Interviewer: The target is a thioredoxin family protein from the TACK group: MKAKKLIIVSADWDPLHKKLVKVAQKISAEYNLEIEELKEDWIFLTKYGEKDELGGADIPQIFLELKNGKIIHIMTKMPISEQGKIDEEKAIKILKEKIESILREKT

The starting nanobody, numbered sequentially along its chain, is: EVQLVESGGGLVQPGGSLTLSCAASGSISSLPYMAWYRQAPGKKRELVAGIAKNGKTYYMDSVKGRFTISRDNAKNSVYLQMNSLRAEDTAVYYCAAVLVEGGRPAYYWGQGTLVTVSS

In silico complex, binder last:
């Protein structure tokens, strides 16, 4: 199974937006993926996004689109280090592990 | 403070129609998304229909062609026209809205309005 692109759903006012895009660019370079950014696309989040117990979706979220058109959620927001700061290296590790798991999985 | 006020629920026969209304009031700077959810007894709350500020819509499969969501951006209001009602549409219907507060999305929920479809 082959991947095509990363899809980021965020907003310009979201403080995590630029940090997630930076991490996504590193992942995109490693896996030769396109990046698509969707701004405040609540309908996309309704269709594909991770949701809480009440059905609400937070941002930012990042998704993997496969070459067959399937869209799979891979991360919401960004991990926090023990020092309480955004942990970009951990985000990269999580994304790589999730992508590899998806590409190996047969469903 | 932001409040969602719902109306339009009631008892209706199968095949009947109802219109649900929900108005958001309070200090509202941005309202990118509004939606209707429902919760039947013993079930989890489920999204019925949603509408973005630009008019883009979503419907769950079981209501497509029967329900129509719309919004009035000037009044911060969302509506659900429910036609050809069935017993399985019986539920408490909740209005939901996404607002932007402090650089984050915040979900607000109404108190719910009961719709009962029964012979």
């Amino acid at each position: 199974m082959k991947a095509k692109k990363l899809i980021i759903v965020s907003a310009d006012w979201d403080p995590l937006h630029k940090k997630l895009v930076k991490v996504a660019q590193k992942i995109s370079a490693e896996y030769n993926l396109e990046i698509e950014e969707l701004k405040e696309d609540w309908i996309f989040l309704t269709k594909y996004g991770e949701k809480d117990e009440l059905g609400g979706a937070d941002i930012p979220q990042i998704f993997l689109e496969l070459k067959n058109g399937k869209i799979i959620h891979i991360m919401t927001k960004m991990p926090i280090s023990e020092q309480g700061k955004i942990d970009e290296e951990k985000a990269i590790k999580i994304l790589k592990e999730k992508i590899e798991s998806i590409l190996r999985e047969k469903t | 403070e932001v409040q969602l006020v719902e109306s339009g629920g009631g008892l209706v026969q199968p095949g009947g129609s109802l219109t649900l209304s929900c108005a958001a009031s309070g200090s509202i700077s941005s309202l990118p998304y509004m939606a209707w959810y429902r919760q039947a007894p013993g079930k989890k709350r489920e999204l019925v229909a949603g509408i973005a500020k630009n008019g883009k819509t979503y419907y769950m499969d079981s209501v497509k062609g029967r329900f129509t969501i719309s919004r009035d951006n000037a009044k911060n209001s969302v509506y659900l026209q429910m036609n050809s009602l069935r017993a399985e549409d019986t539920a408490v219907y909740y209005c939901a809205a996404v607002l932007v507060e402090g650089g984050r999305p915040a979900y607000y929920w109404g108190q719910g309005t009961l719709v009962t479809v029964s012979s």

Designer: Every structure and outcome here is a prediction, and none rests on measured binding.

Interviewer: Would a nanobody with the swaps V98L and R104Q be preferred over the start?

Designer: No, they are predicted to bind about equally, so the start remains our template. Leucine rests against target W42 as valine does. Glutamine only grazes target W13, giving up arginine's salt bridges to target D14 and D58 and its hydrogen bond to the I59 backbone. The contacts don't explain why that costs so little.

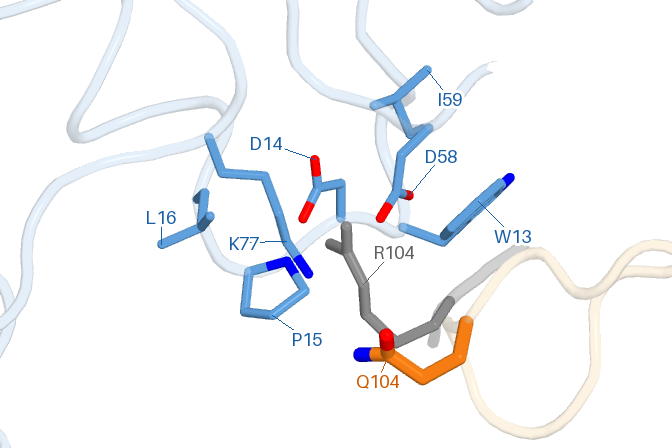
R104Q, with the old side chain gray, the new one orange, and target residues including W13, D14, D58 and I59 blue. Dashes in these pictures mark polar contacts in a single prediction; the text goes by what most predictions agree on, which may be fewer bonds.

Interviewer: Does R104Y raise, lower or preserve binding?

Designer: It lowers predicted binding. Tyrosine loses arginine's salt bridges and hydrogen bond and finds no lasting contact. Lost charge may be only part of the reason, since the glutamine variant lacks it too.

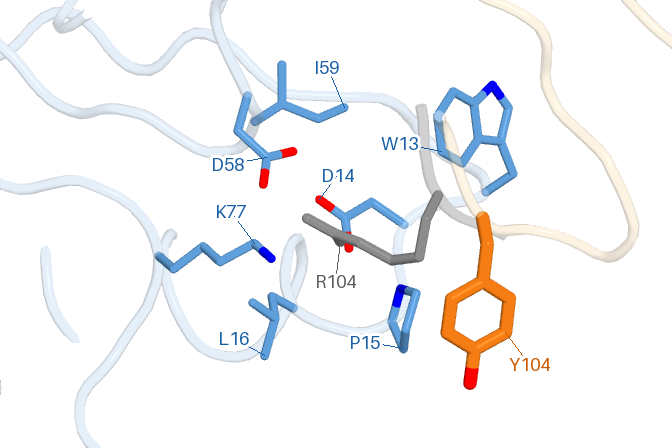
R104Y near target W13, D14, D58 and I59.

Interviewer: If I drop K56R with Y58S from the panel, do I miss a better binder?

Designer: Yes, it is predicted to bind better and becomes the template. Arginine keeps lysine's salt bridge to target D41 and its contact with I43. Serine retains only target I43, whereas tyrosine also reaches T46 and K47, and binder Y33 now settles against target T46. The smaller side chain may let Y33 fit more closely, but neither swap can be credited alone.

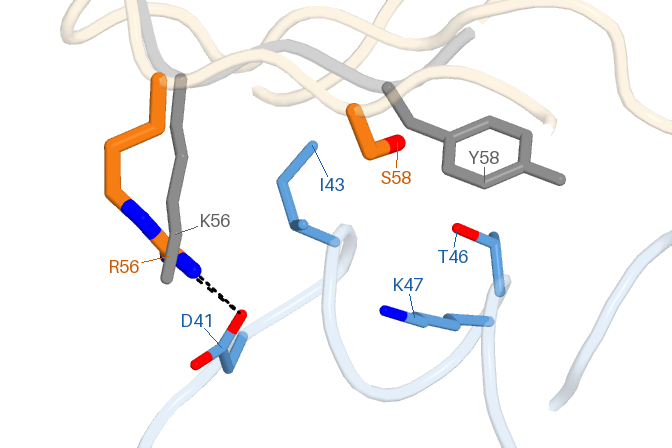
K56R and Y58S with target D41, I43, T46 and K47.

Interviewer: Is T57V expected to increase affinity?

Designer: No real change is expected, and the template keeps threonine. Both similarly shaped side chains merely brush target I43, so the hydroxyl probably contributes little.

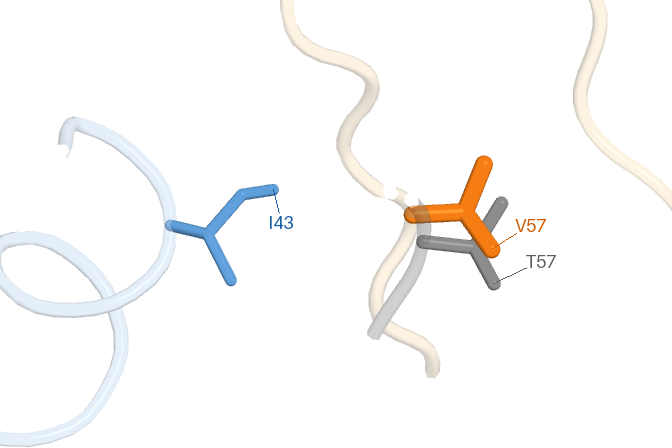
T57V beside target I43.

Interviewer: Would Y33D with Y107F be preferred over the template?

Designer: No, the template is predicted to bind far better. Its Y33 lies against target W42, I43 and T46 and hydrogen-bonds to T46. Its Y107 covers target G56 and A57 and bonds to the A57 backbone. The variant cannot be placed reliably. Aspartate plausibly suits that largely nonpolar patch poorly, though either swap could be responsible.

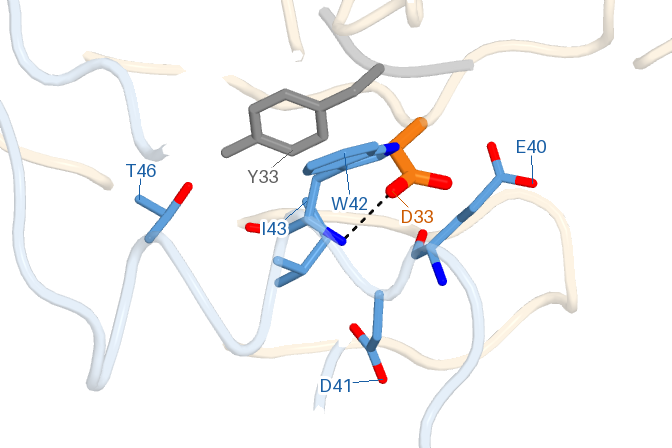
Y33D with target E40, D41, W42, I43 and T46.

Interviewer: What do R56A and Y107K together do to binding?

Designer: They lower it sharply in the prediction, leaving no trustworthy pose. Alanine cannot form the salt bridge to target D41, and lysine has no flat ring to lay over target G56 and A57. Both losses could matter.

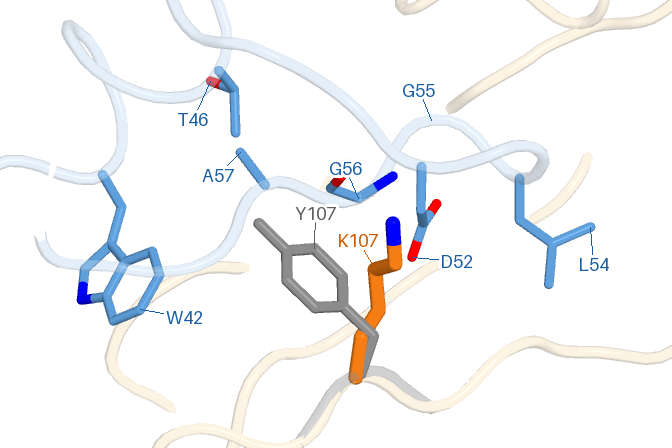
Y107K laid onto the template's pose, near target W42, T46, G56 and A57.

Interviewer: Would skipping P32M with R104V mean missing a better binder?

Designer: No, predicted binding declines steeply. Proline lightly touches target W42, and methionine only skims W13, E40 and W42. Valine meets target W13, shedding both arginine's salt bridge to D58 and its closeness to the like-charged K77. Binder V100 also loses target W13, and binder P105 loses target W42 and I59, suggesting that CDR3 is unseated.

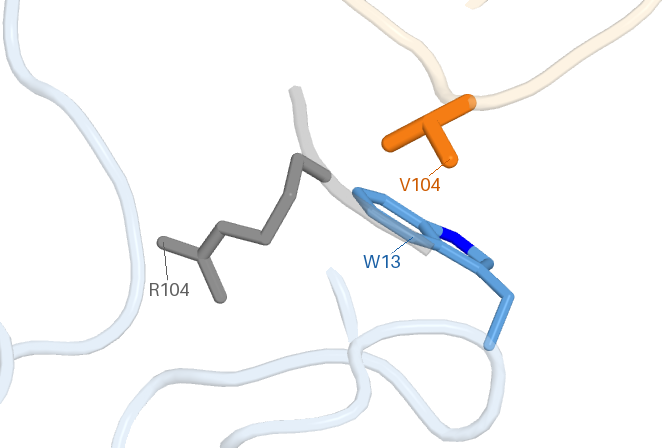
R104V beside target W13, with the old binder laid onto the new pose.

Interviewer: Should Y33V with G103I increase affinity?

Designer: No, a large decrease is expected, and the binding geometry is uncertain. Valine lacks tyrosine's reach and its hydroxyl for target T46. Isoleucine adds bulk where a flexible glycine just grazes target W13. Their effects cannot be separated.

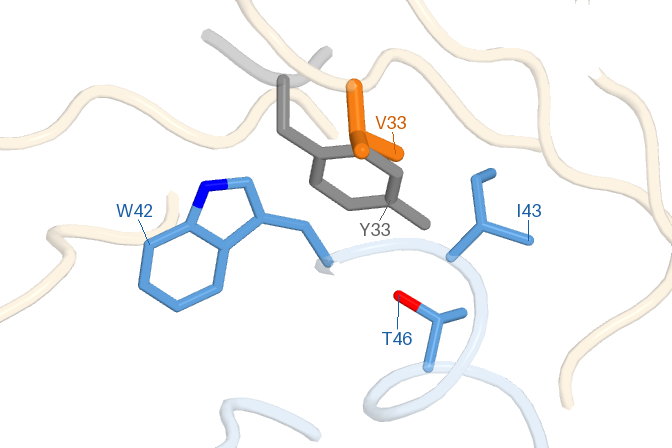
Y33V with target W42, I43 and T46.

Interviewer: Would you favor Y33G with S58T over the template?

Designer: No, its predicted binding is far worse, with no dependable pose. Threonine adds just a methyl group where serine meets target I43, while glycine removes the whole side chain spanning target W42, I43 and T46. That is the larger chemical change, but it isn't isolated here.

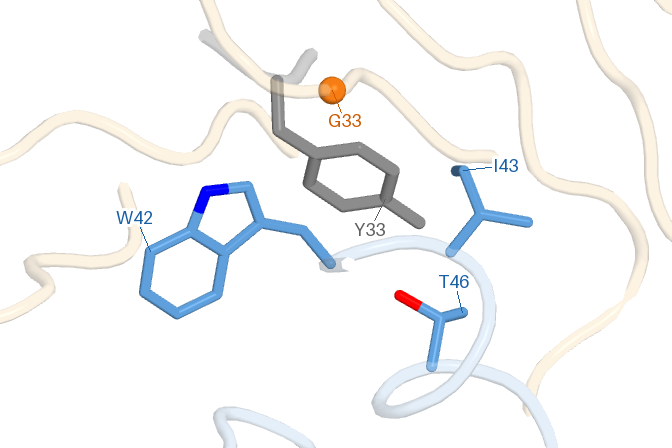
Y33G beside target W42, I43 and T46.

Interviewer: Does R56F strengthen binding, weaken it or leave it alone?

Designer: It greatly weakens predicted binding, and the nanobody has no clear placement. Phenylalanine might still cover target I43, but it cannot replace arginine's salt bridge to D41. This single swap suggests that the position needs a positive charge.

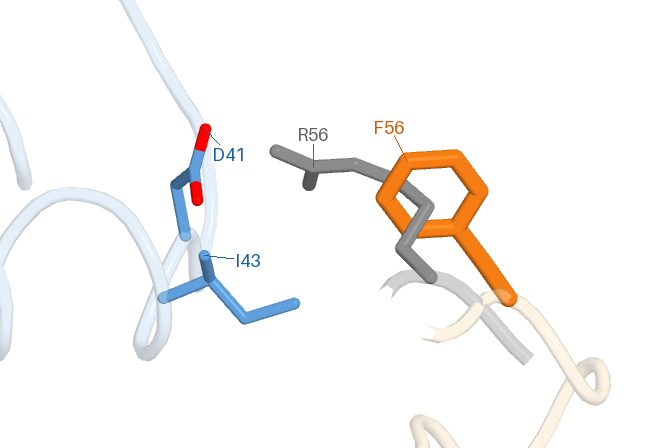
R56F with target D41 and I43.

Interviewer: Suppose I leave out A52F with R104Q. Do I lose a better binder?

Designer: No, computed binding is far poorer, without a credible pose. Alanine sits at the edge of target I43, where a ring might not fit, and glutamine forfeits the salt bridge to target D58. R104Q is tolerated alongside V98L, which casts suspicion on A52F, but the backgrounds differ.

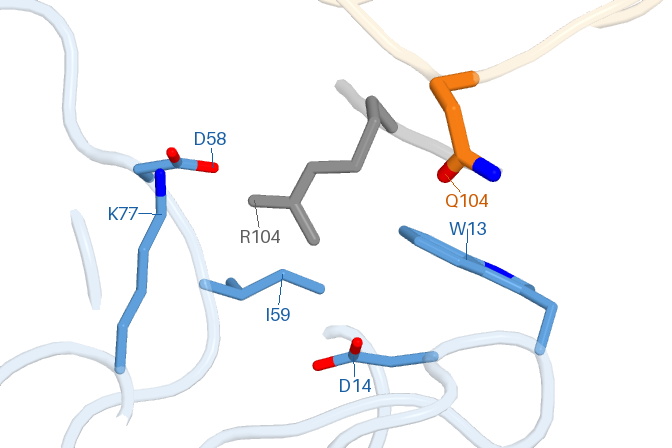
R104Q laid onto the template's pose, near target W13, D14, D58, I59 and K77.

Interviewer: Is Y33N expected to raise affinity?

Designer: No, a large drop is expected, with no reliable complex. Asparagine can form hydrogen bonds, but is probably too short and polar to replace the ring against target W42, I43 and T46.

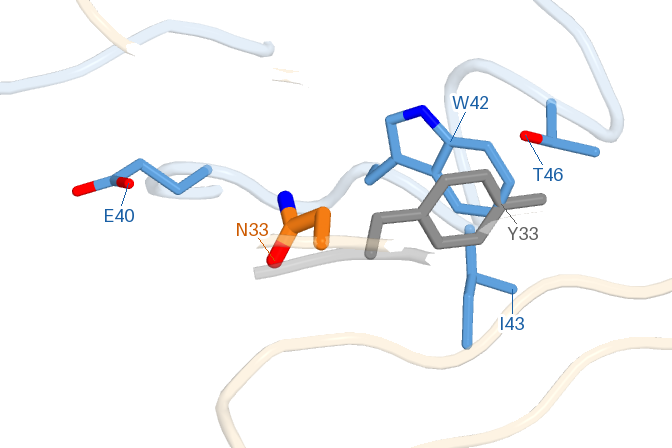
Y33N with target E40, W42, I43 and T46.

Interviewer: Would Y33L engage the target better than the template does?

Designer: No, it is predicted to bind far worse, and its placement is unresolved. Being hydrophobic is apparently not enough. The patch at target W42, I43 and T46 seems to need tyrosine's flat ring, its hydrogen bond, or both.

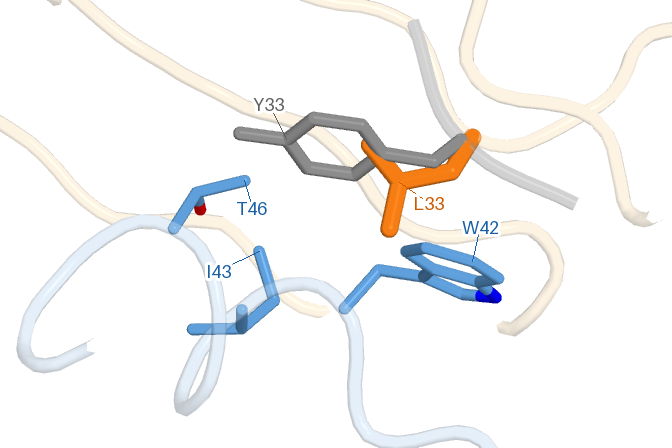
Y33L laid onto the template's pose, beside target W42, I43 and T46.

Interviewer: Does V98P raise, lower or preserve binding?

Designer: It lowers predicted binding severely, and no convincing pose emerges. Valine leans on target W42. Proline restricts the backbone and removes an amide hydrogen, so it may distort the base of CDR3 as well as disturb that contact.

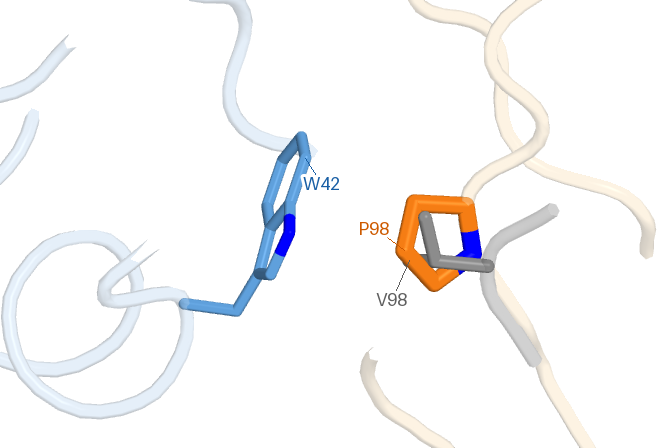
V98P beside target W42.

Interviewer: If I drop G103D with P105Q, do I miss a better binder?

Designer: Yes, predicted binding improves, and this becomes the template. Glutamine keeps proline's contacts with target W13, W42 and I59, adds D58, and hydrogen-bonds to the I59 backbone. Aspartate brushes target P15 as well as the W13 that glycine grazes. The new bond is a plausible reason, since proline's side chain cannot make one, but the swaps come together.

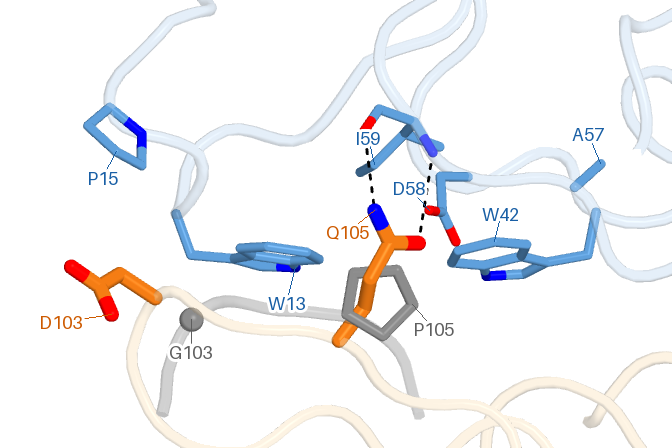
P105Q and G103D with target W13, P15, W42, D58 and I59.

Interviewer: Do you expect Y33F with Q105P to increase affinity?

Designer: No, a decrease is expected. Phenylalanine still covers target W42, I43 and T46 but loses the hydrogen bond to T46. Proline gives up target D58 and the bond to I59. Binder R104 regains salt bridges to target D14 and D58 and a bond to the I59 backbone, apparently without making up the difference.

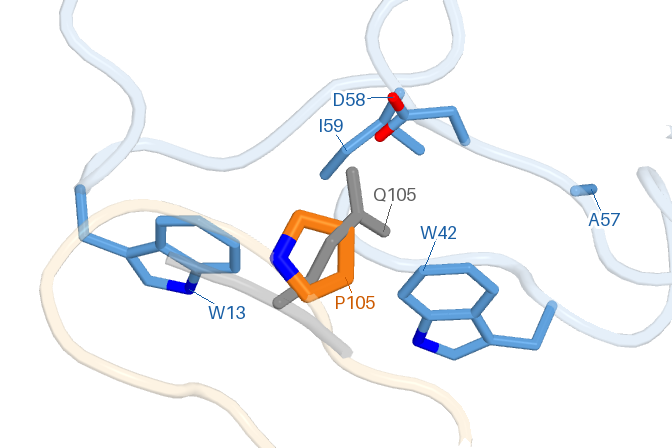
Q105P with target W13, W42, D58 and I59.

Interviewer: Would R56K with Y107V be preferred over the template?

Designer: No, modelled binding is far weaker, and the pose is uncertain. Lysine can pair with target D41, as it does in the start. Losing the ring over target G56 and A57 therefore seems the likelier cause, although that swap isn't isolated.

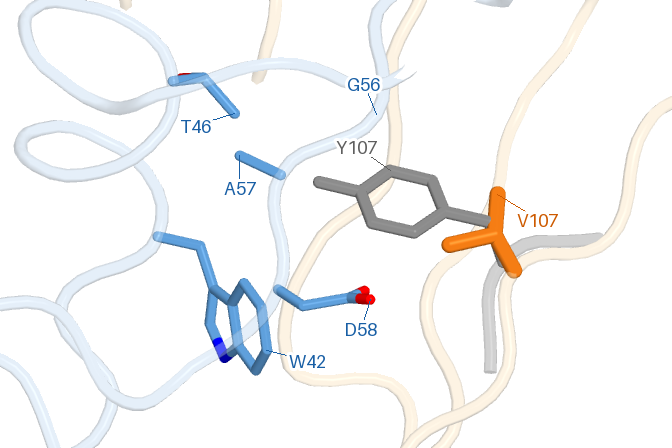
Y107V laid onto the template's pose, near target T46, G56, A57 and D58.

Interviewer: What does Y107W do to binding?

Designer: It raises predicted binding greatly and is carried forward. Tryptophan keeps tyrosine's contacts with target G56 and A57, including the backbone hydrogen bond. It also reaches target T46 and hydrogen-bonds to D58, while binder W109 gains contact with target G55. The broader ring probably suits this glycine-rich loop, whose backbone is easy to approach.

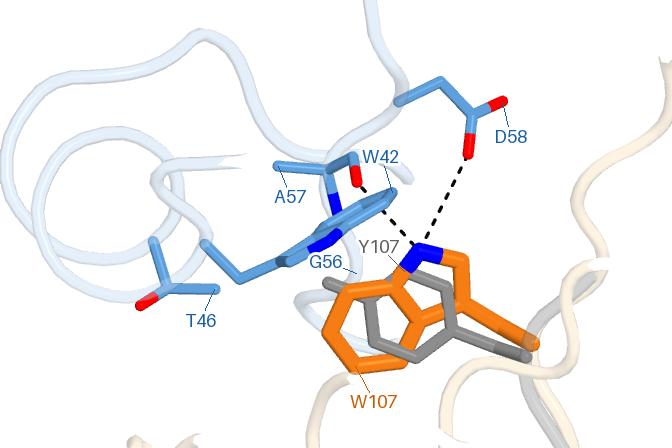
Y107W with target W42, T46, G56, A57 and D58.

Interviewer: Which design is best overall?

Designer: The one carrying K56R, Y58S, G103D, P105Q and Y107W, which has a confidently modelled interface and is predicted to bind far better than the start: EVQLVESGGGLVQPGGSLTLSCAASGSISSLPYMAWYRQAPGKKRELVAGIAKNGRTSYMDSVKGRFTISRDNAKNSVYLQMNSLRAEDTAVYYCAAVLVEGDRQAWYWGQGTLVTVSS

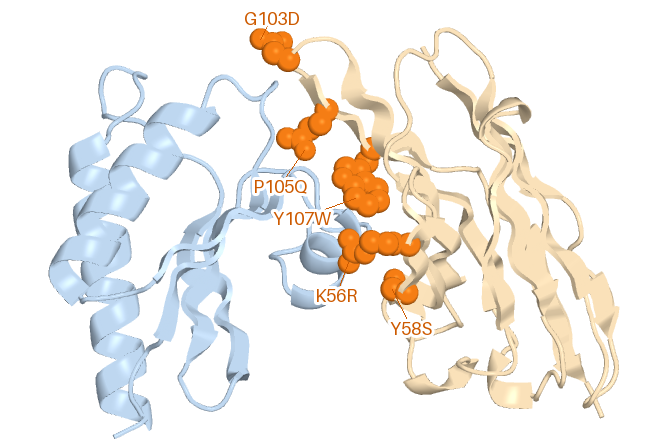
The final complex, with the target pale blue, the binder pale orange, and side chains that differ from the start as orange spheres.

Interviewer: What does this target want from a binder?

Designer: The predictions favor two aromatic anchors: tyrosine at binder position 33 against the helical target residues W42, I43 and T46, and tryptophan at binder position 107 along the target loop from G56 to D58. They also favor a positive side chain at binder position 56 for target D41, best as arginine with a small serine at 58. Binder Q105, accompanied by D103, supplies a hydrogen bond to the target I59 backbone.

Around these, binder P32 and V98 meet target W42, and binder V100 meets target W13. The nanobody's framework residues Y37, R45 and W109 together cover target L54 and G55.

In the binder, the predictions argue against nonaromatic residues at 33, an uncharged residue at 56, proline at 98 and tyrosine at 104. Removing the ring at 107 also looks unfavorable, though that evidence comes only from paired swaps.